A binder for this site on a DUF1836 domain-containing protein had to cover a largely helical surface rich in leucine and phenylalanine, with polar and charged groups scattered through it. The chemical problem was to shield those greasy side chains from water without stranding a polar group or forcing a clash. The starting point was a minibinder of 64 residues with three helices.

Target sequence: MKITVPTSIADITVKKWIKLSKTDDVVKRVAILCDITQKTVKSMTIESMETVNSLLEELEDPSQTEFEFFPIIELKGEKYGIHPNLSELTVGEYADLETACVDSDANLLKILSILYRKVTEESKDFYQIAPYTGSENRKIFNDMTMDKVFSLLAFFLNIGLTFMKDSVQSLEGVER

Starting binder: MEEESKSISSYLGRAIRIFLKALVYGPGSIEVLEALVELYREVGLEEFADVVVALLEALEEEEQ

Computed backbone of the complex, before any changes:
Amino acid sequence: MKITVPTSIADITVKKWIKLSKTDDVVKRVAILCDITQKTVKSMTIESMETVNSLLEELEDPSQTEFEFFPIIELKGEKYGIHPNLSELTVGEYADLETACVDSDANLLKILSILYRKVTEESKDFYQIAPYTGSENRKIFNDMTMDKVFSLLAFFLNIGLTFMKDSVQSLEGVER
Amino acid sequence: MEEESKSISSYLGRAIRIFLKALVYGPGSIEVLEALVELYREVGLEEFADVVVALLEALEEEEQ
Repeated sequence: MKITVPTSIADITVKKWIKLSKTDDVVKRVAILCDITQKTVKSMTIESMETVNSLLEELEDPSQTEFEFFPIIELKGEKYGIHPNLSELTVGEYADLETACVDSDANLLKILSILYRKVTEESKDFYQIAPYTGSENRKIFNDMTMDKVFSLLAFFLNIGLTFMKDSVQSLEGVER
Repeated sequence: MEEESKSISSYLGRAIRIFLKALVYGPGSIEVLEALVELYREVGLEEFADVVVALLEALEEEEQ
């Protein structure tokens, strides 16, 4: 019996990730990961099932964060861009993002729909995205892959450090 | 007692909330810096955490 096992978070969609997060049952988790039935999982040897589950646990490890940044992604043939200037959020973007992030496990799709919106204009050196309305279709982000979510985490962790270094340098005094 | 989630989504949400606080209160806020240290250590980014601790120490020295 041959079973295809994802070896990278780039092969796991947000939709599949959300399903995985809803259960701790190893049989269900292996079935979801590999796109097979629970009946098929139950026909595996215990050793084979545990090997696949161990791979899944490695893929879920947050310490495997990549730093490649994806400012523009493609979902169902349409381009979505991250907010090009996160220091200039509107009140609606700020408030809704803060609220959604209180329970990020429940609101991952909402968070993504605030940060990534349809590209309305693109040139060599810049792009624009659709204005925030608060009613964005978040279901399209089920097709986003988890490598981009891990990359978002890395992006925010890195930009936080950059802001902190610049602020401390200001407080210690720019020589004048 | 339930512990805080250690999922990627939870870490992402915490990182975003810290960034949002930095936009309002300034990135040099002690509360923001302390939250960053905690998050970096929970994720396993000890080098990042050490940089922020050094920044906190520098701020304490200027207030003395």

All structures and effects described here were predicted by a structural model and, however plausible, have not been verified by experiment. Each design made changes to the best binder so far and was compared with it.

## Design 1: L23M + G28R

Binder Leu23 rested against target Ser87, while the backbone of Gly28, in a binder loop, hydrogen-bonded to target Ser167. The modeled complex suggested that L23M + G28R left binding about the same, and the starting design was kept. Met23 additionally reached target Leu89, and Arg28 lay against target Leu171 but lost the hydrogen bond. The gains may simply have offset that loss.

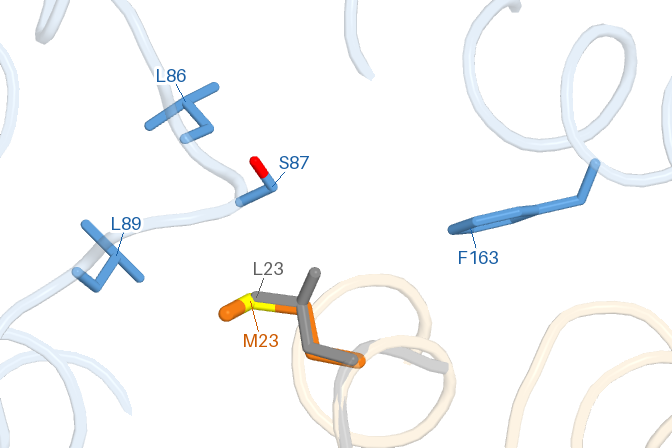
L23M near target Leu86, Ser87, Leu89 and Phe163, with the old side chain gray, the new one orange and target residues blue. Each close-up shows one of several predicted models, with close polar atoms joined by dashes; the text goes by what most predictions agree on, which may be fewer bonds.

## Design 2: G28R + V43I

Binder Gly28 had its backbone bond to target Ser167, and Val43, on the second helix, only grazed target Pro62, Ser63 and Leu157. The predicted effect of G28R + V43I on binding was neutral, so neither change was kept. Arg28 again traded the bond for contact with target Leu171. Ile43 sat more snugly against valine's neighbors, but one extra carbon probably buried little.

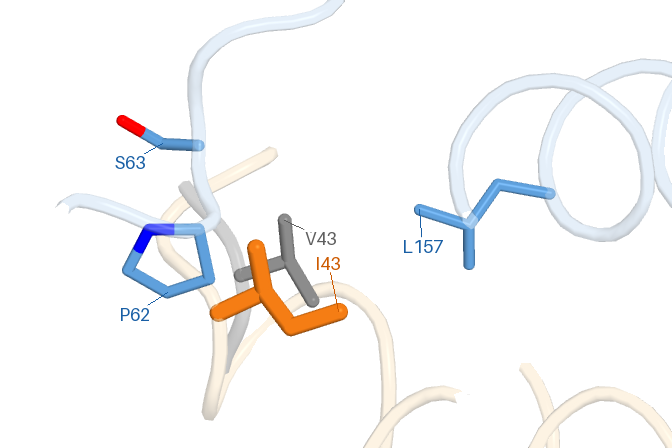
V43I beside target Pro62, Ser63 and Leu157.

## Design 3: A15V + R17Q

On the binder's first helix, Ala15 skimmed target Leu153, Phe156 and Leu157, and Arg17 leaned on target Cys101. The predicted consequence of A15V + R17Q was preserved binding, and the starting design remained. Val15 made firmer contact with target Phe156 and Leu157, while Gln17 still met Cys101. There seemed to be room for a slightly larger nonpolar group at position 15, with no evident reward.

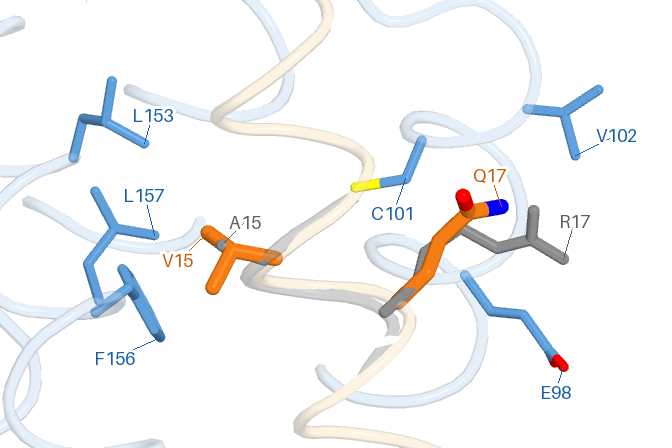
R17Q and A15V with target Glu98, Cys101, Leu153, Phe156 and Leu157.

## Design 4: Y11P + L39Q

Binder Tyr11 covered target Pro62 and Leu153, and binder Leu39 met target Leu157. Modeling suggested that Y11P + L39Q loosened binding, and the pair was dropped. Both replacements kept their partners, but binder Ser5 lost its hydrogen bond to target Asp105, and binder Tyr40 let go of target Leu157. Proline, lacking a backbone NH, may have disturbed the first helix, or polar glutamine may have suited Leu157 poorly.

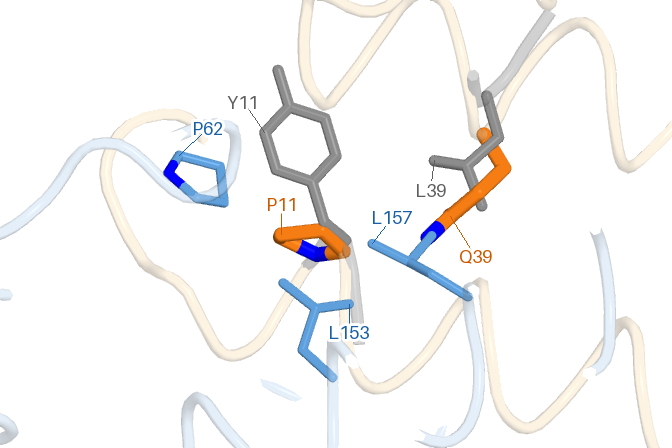
Y11P and L39Q near target Pro62, Leu153 and Leu157.

## Design 5: L20M + V24I

Binder Leu20 nestled among target Tyr94, Leu97 and Glu98, with a backbone hydrogen bond to Tyr94, which binder Val24 also touched. L20M + V24I was evaluated for its effect on binding, and the computed call was neutral, so it was not adopted. All those contacts survived, and Met20 extended to target Leu89. This patch apparently accepted similar nonpolar side chains about equally.

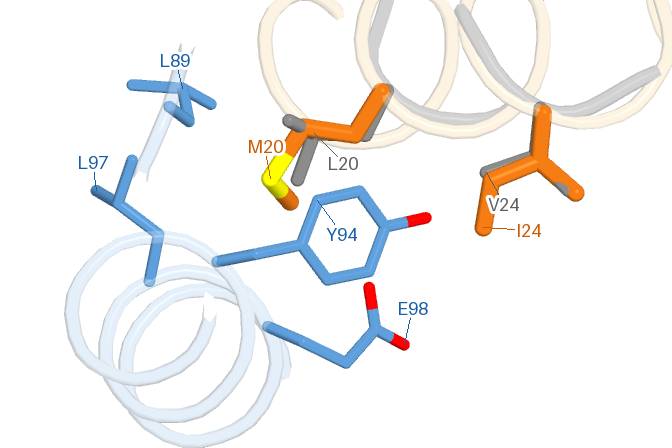
L20M and V24I with target Leu89, Tyr94, Leu97 and Glu98.

## Design 6: L33R + L39V

Along the binder's second helix, Leu33 touched target Met164 and Leu39 touched target Leu157. The expected consequence of L33R + L39V was weakened binding, and both were discarded. The new residues kept those partners, but target Leu161 lost its backbone bond to binder Tyr40 and its contact with binder Phe48. A charge beside methionine, or a shorter side chain that favors helices less, could have been responsible.

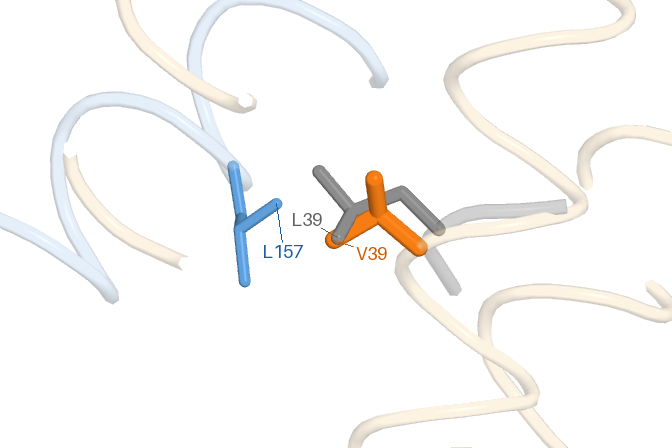
L39V next to target Leu157.

## Design 7: F19Y + F48K

Binder Phe19 sat among target Leu86, Phe156, Ile159 and Phe163, while Phe48, on the third helix, lay against target Leu161. The model suggested that F19Y + F48K did not change binding appreciably, and the starting design stayed. Tyr19 held only target Leu86 and Phe156, and binder Tyr40 lost its bond to target Leu161. Lys48 exchanged its nonpolar contact for a hydrogen bond to target Asn158, which perhaps compensated.

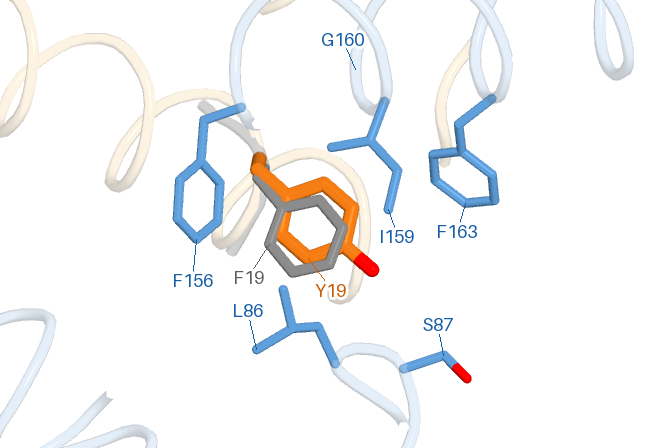
F19Y among target Leu86, Phe156, Ile159 and Phe163.

## Design 8: V32L + V43S

Binder Val32 contacted target Met164, and Val43 brushed target Pro62, Ser63 and Leu157. For V32L + V43S, the predicted effect on binding was unfavorable, and the pair was set aside. Leu32 still met target Met164, whereas the smaller, polar Ser43 no longer reached Leu157. Binder Tyr40 lost its bond to target Leu161, but design 7 had tolerated that, so the contacts offered no clear explanation.

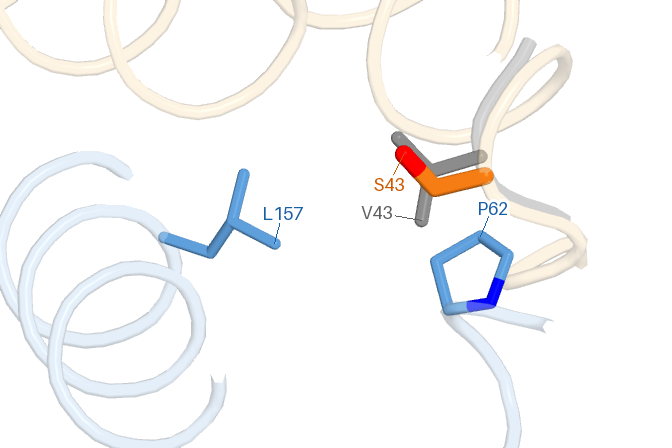
V43S near target Pro62 and Leu157.

## Design 9: S5D + F19Y

Ser5, in the binder's opening loop, hydrogen-bonded to target Asp105, and binder Phe19 occupied its nonpolar pocket. The modeled consequence of S5D + F19Y was preserved binding, with neither change retained. Asp5 found no lasting partner, as might be expected near another carboxylate. Tyr19 kept target Leu86, Phe156 and Ile159 but missed Phe163. The serine's bond seemed dispensable, and tyrosine again appeared an acceptable substitute.

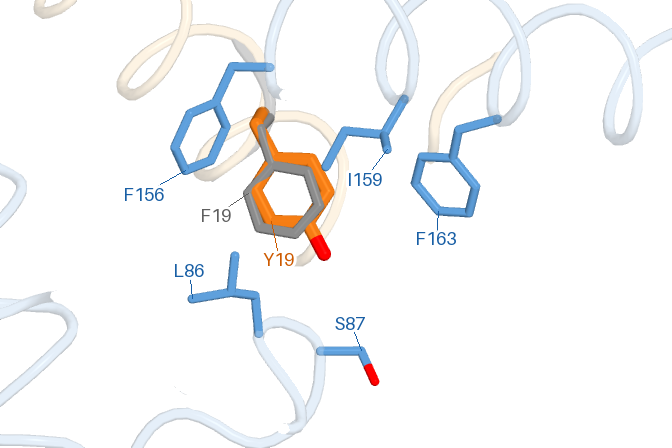
F19Y with target Leu86, Ser87, Phe156, Ile159 and Phe163.

## Design 10: I8P + Y40L

Binder Ile8 fitted against target Trp17, Pro62, Phe150 and Leu153. Binder Tyr40 both touched target Leu157 and Leu161 and hydrogen-bonded to their backbone. The modeled complex suggested that I8P + Y40L loosened binding, so the pair was rejected. Pro8 retained only target Trp17 and Phe150, and Leu40, with no hydroxyl to offer, merely touched Leu161. Either loss could have accounted for the result.

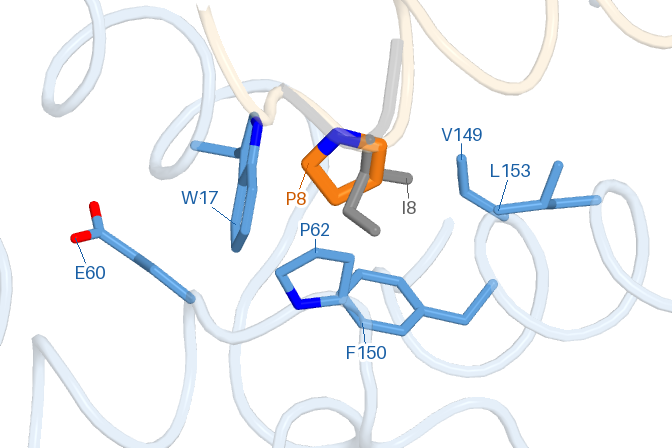
I8P near target Trp17, Pro62, Phe150 and Leu153.

## Design 11: S7T + L36F

Binder Ser7 hydrogen-bonded to target Asp105, while Leu36, on the second helix, hardly reached target Gly160 and Met164. The computed verdict on S7T + L36F was favorable for binding, and this became the best design so far. Thr7 kept the bond and also pressed against Asp105. Phe36 settled onto target Gly160 and Phe163. Glycine leaves a hollow on a helix that a ring can plausibly fill, although neither change was tested alone.

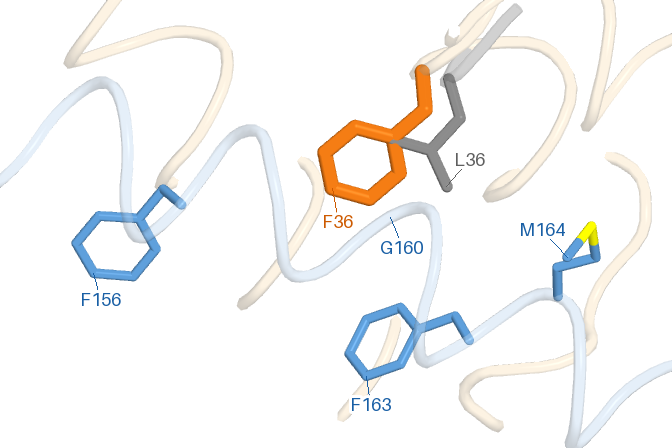
L36F with target Phe156, Gly160, Phe163 and Met164.

## Design 12: A15E + V43Q

In the best design so far, binder Ala15 touched target Phe156 and Val43 touched target Pro62. The predicted consequence of A15E + V43Q was greatly weakened binding, and both were dropped. Glu15 met target Leu153 instead, and Gln43 hydrogen-bonded to the backbone of Pro62, while binder Tyr11, Phe36 and Leu39 each lost contact with a nonpolar partner. Burying a carboxylate among greasy residues was a likely cost, though glutamine may have contributed.

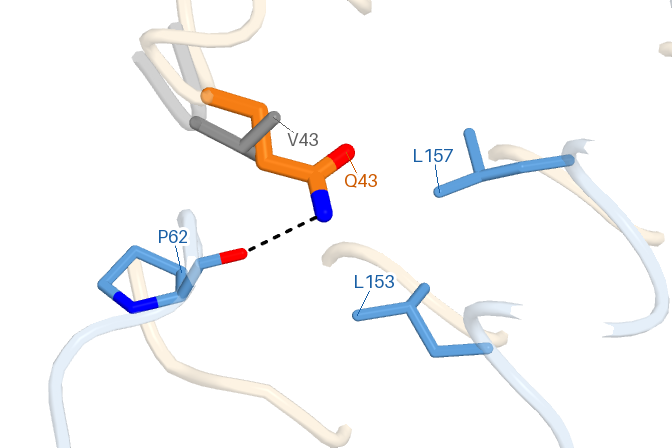
V43Q beside target Pro62, Leu153 and Leu157.

## Design 13: I8L + F48I

Binder Ile8 lay against target Trp17, Pro62, Phe150 and Leu153, and binder Phe48 now spanned target Thr65, Asn158 and Leu161. Modeling suggested that I8L + F48I loosened binding, and the pair was not kept. Leu8 swapped target Pro62 for Val149, and Ile48 held only Leu161. Shape may have mattered at position 8, or isoleucine may have lacked the reach to target Asn158 that phenylalanine and lysine both had.

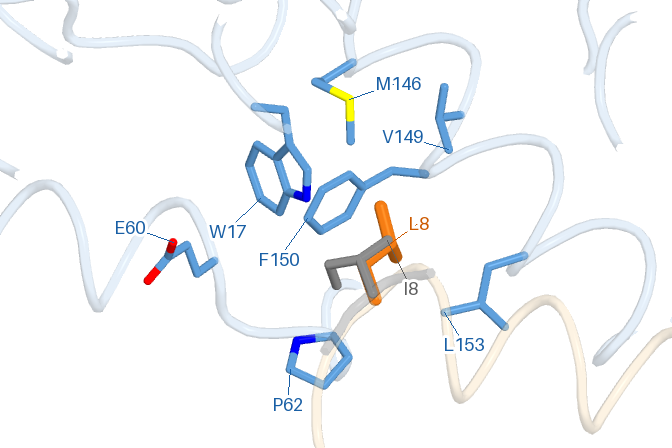
I8L among target Trp17, Pro62, Val149, Phe150 and Leu153.

## Design 14: G28R + A58K

Binder Gly28 now only skimmed target Ser167, and Ala58, on the third helix, had no stable partner. G28R + A58K was evaluated, and the predicted effect on binding was favorable, making it the best design so far. Arg28 hydrogen-bonded to target Ser167, including its backbone, and lay along Val168 and Leu171. Lys58 touched target Val168 and formed a salt bridge with Glu172.

Both long side chains could cover nonpolar surface while presenting a polar tip. Since G28R had appeared in two neutral designs, the gain may have come from Lys58, from arginine's new bonds in this background, or from both.

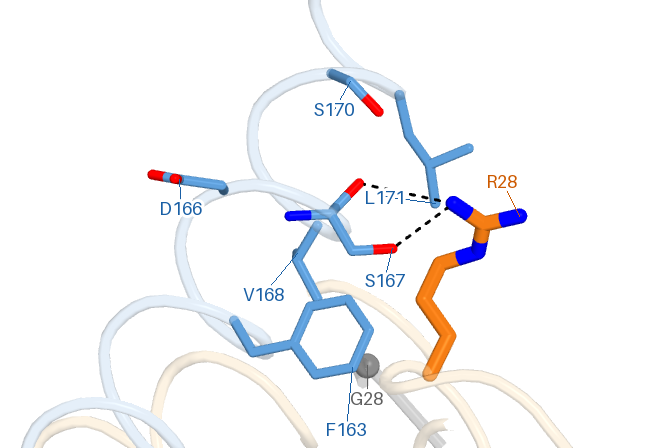
G28R with target Ser167, Val168, Ser170 and Leu171.

## Design 15: S10G + V43I

Binder Ser10 grazed target Ser104 and Asp105, and Val43 lightly touched target Pro62, Ser63 and Leu157. The expected consequence of S10G + V43I was preserved binding, so design 14 stayed. Gly10 remained peripheral, Ile43 again fitted more closely, and contacts around target Asp105 reshuffled. As in design 2, the extra carbon seemed to bring little.

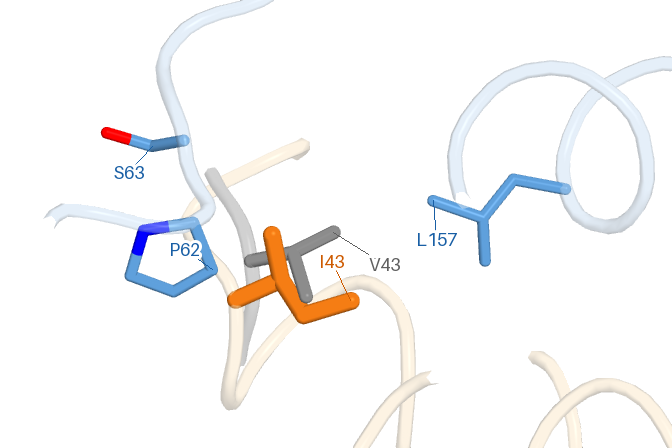
V43I near target Pro62, Ser63 and Leu157.

## Design 16: F19V + V43I

Binder Phe19 contacted target Leu86, Phe156, Ile159 and Phe163, while Val43 skirted target Pro62, Ser63 and Leu157. The modeled complex suggested that F19V + V43I loosened binding, and the pair was discarded. Ile43 met target Pro62 and Leu157. Val19 reached only target Phe156 and Ile159, and nearby binder Leu23 lost target Ser87 and Phe163. Because V43I and F19Y had each been tolerated twice, losing the aromatic ring was the likelier cause.

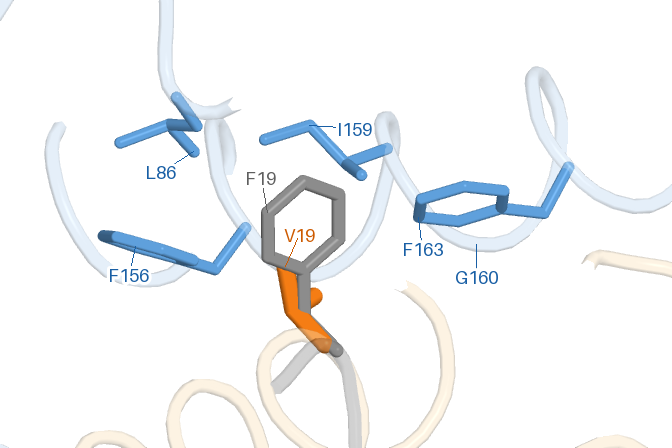
F19V among target Leu86, Phe156, Ile159 and Phe163.

## Design 17: L59V + E62A

Near the end of the binder's third helix, Leu59 touched target Val168 and Glu62 had no steady partner. The computed call on L59V + E62A was neutral for binding, and neither was carried forward. Val59 only brushed target Val168 and Leu171, and Ala62 grazed Leu171. These positions at the rim probably contributed little.

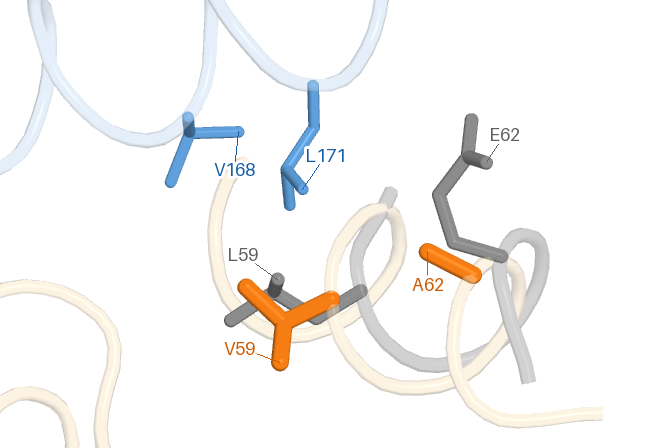
L59V and E62A near target Val168 and Leu171.

## Design 18: I16Y + V43H

Binder Ile16 sat among target Leu97, Cys101 and Phe156, and Val43 lay loosely by target Pro62, Ser63 and Leu157. The predicted consequence of I16Y + V43H was much weaker binding, and both were rejected. Tyr16 left target Cys101 and reached Leu89 and Leu115, while binder Leu20 lost its bond to target Tyr94. His43 bonded to the backbone of target Pro62 and added Leu153. Despite the new contacts, the rings may have crowded the interface or buried polar atoms without good partners.

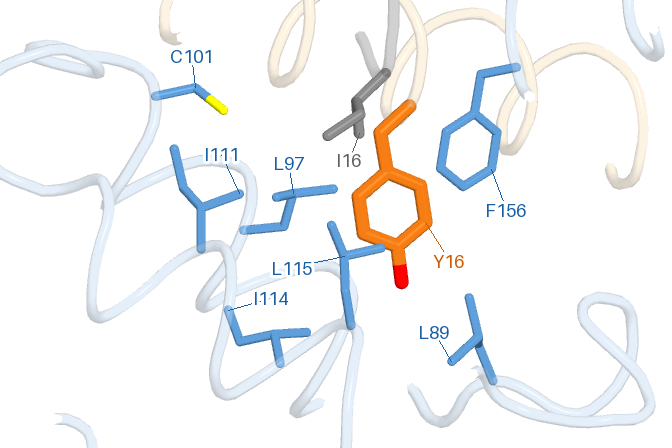
I16Y among target Leu89, Leu97, Cys101, Leu115 and Phe156.

## Design 19: R17L + V51Y

Binder Arg17 now formed a salt bridge with target Glu98 and touched Cys101, while binder Val51 met target Leu161 and Lys165. The model suggested that R17L + V51Y loosened binding, so the pair was dropped. Leu17 touched both old partners but could not pair charges. Tyr51 gained no partners, and binder Arg28, Leu55 and Lys58 lost contacts with target Lys165 or Val168. Glutamine had been tolerated at position 17 earlier, so tyrosine's bulk was as plausible a cause as the missing salt bridge.

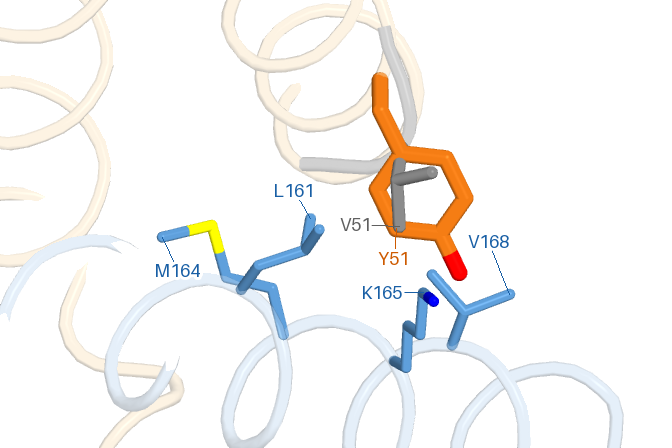
V51Y with target Leu161, Met164, Lys165 and Val168.

## The final design

Design 14 was the best overall, carrying S7T + G28R + L36F + A58K. It was predicted to bind far better than the starting design, with a confidently modeled interface.

Final binder: MEEESKTISSYLGRAIRIFLKALVYGPRSIEVLEAFVELYREVGLEEFADVVVALLEKLEEEEQ

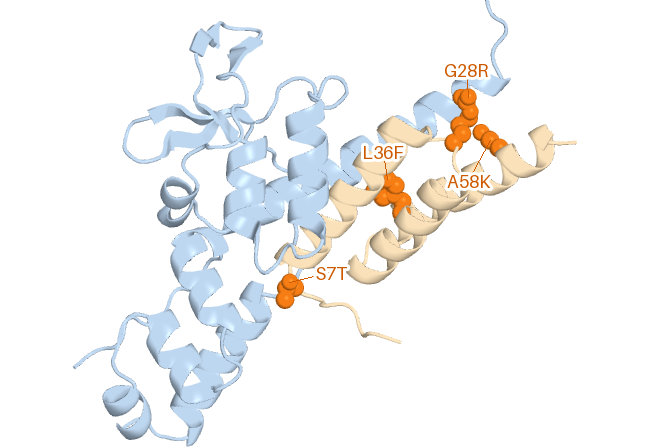
The whole final complex, with the target pale blue, the binder pale orange and side chains that differ from the start as orange spheres.

## What this target wants from a binder

The predictions favored a nonpolar core along the binder's first helix: Ile8 against target Trp17 and Phe150, Tyr11 and Leu12 against Leu153, Ile16 and Leu20 against Leu97, and an aromatic ring at position 19 against Leu86 and Phe156. On the other helices, they favored Phe36 over target Gly160, Leu39 against Leu157, Tyr40 bonding to the backbone of Leu157 and Leu161, and aliphatic side chains at 33, 51 and 55 along the stretch from Leu161 to Val168.

At the edges, the preferred design paired binder Thr7 with target Asp105, Arg17 with Glu98, Arg28 with Ser167 and Lys58 with Glu172. Binder positions 5, 10, 59 and 62 looked forgiving.

The predictions argued against proline in the first helix, a charge at 15, a small residue at 19, tyrosine at 16 or 51, and polar replacements for Val43. Because changes came in pairs, these warnings were inferences. Extra contacts alone were a poor guide: the modeled gains came where new side chains filled loosely covered surface and their polar groups found partners.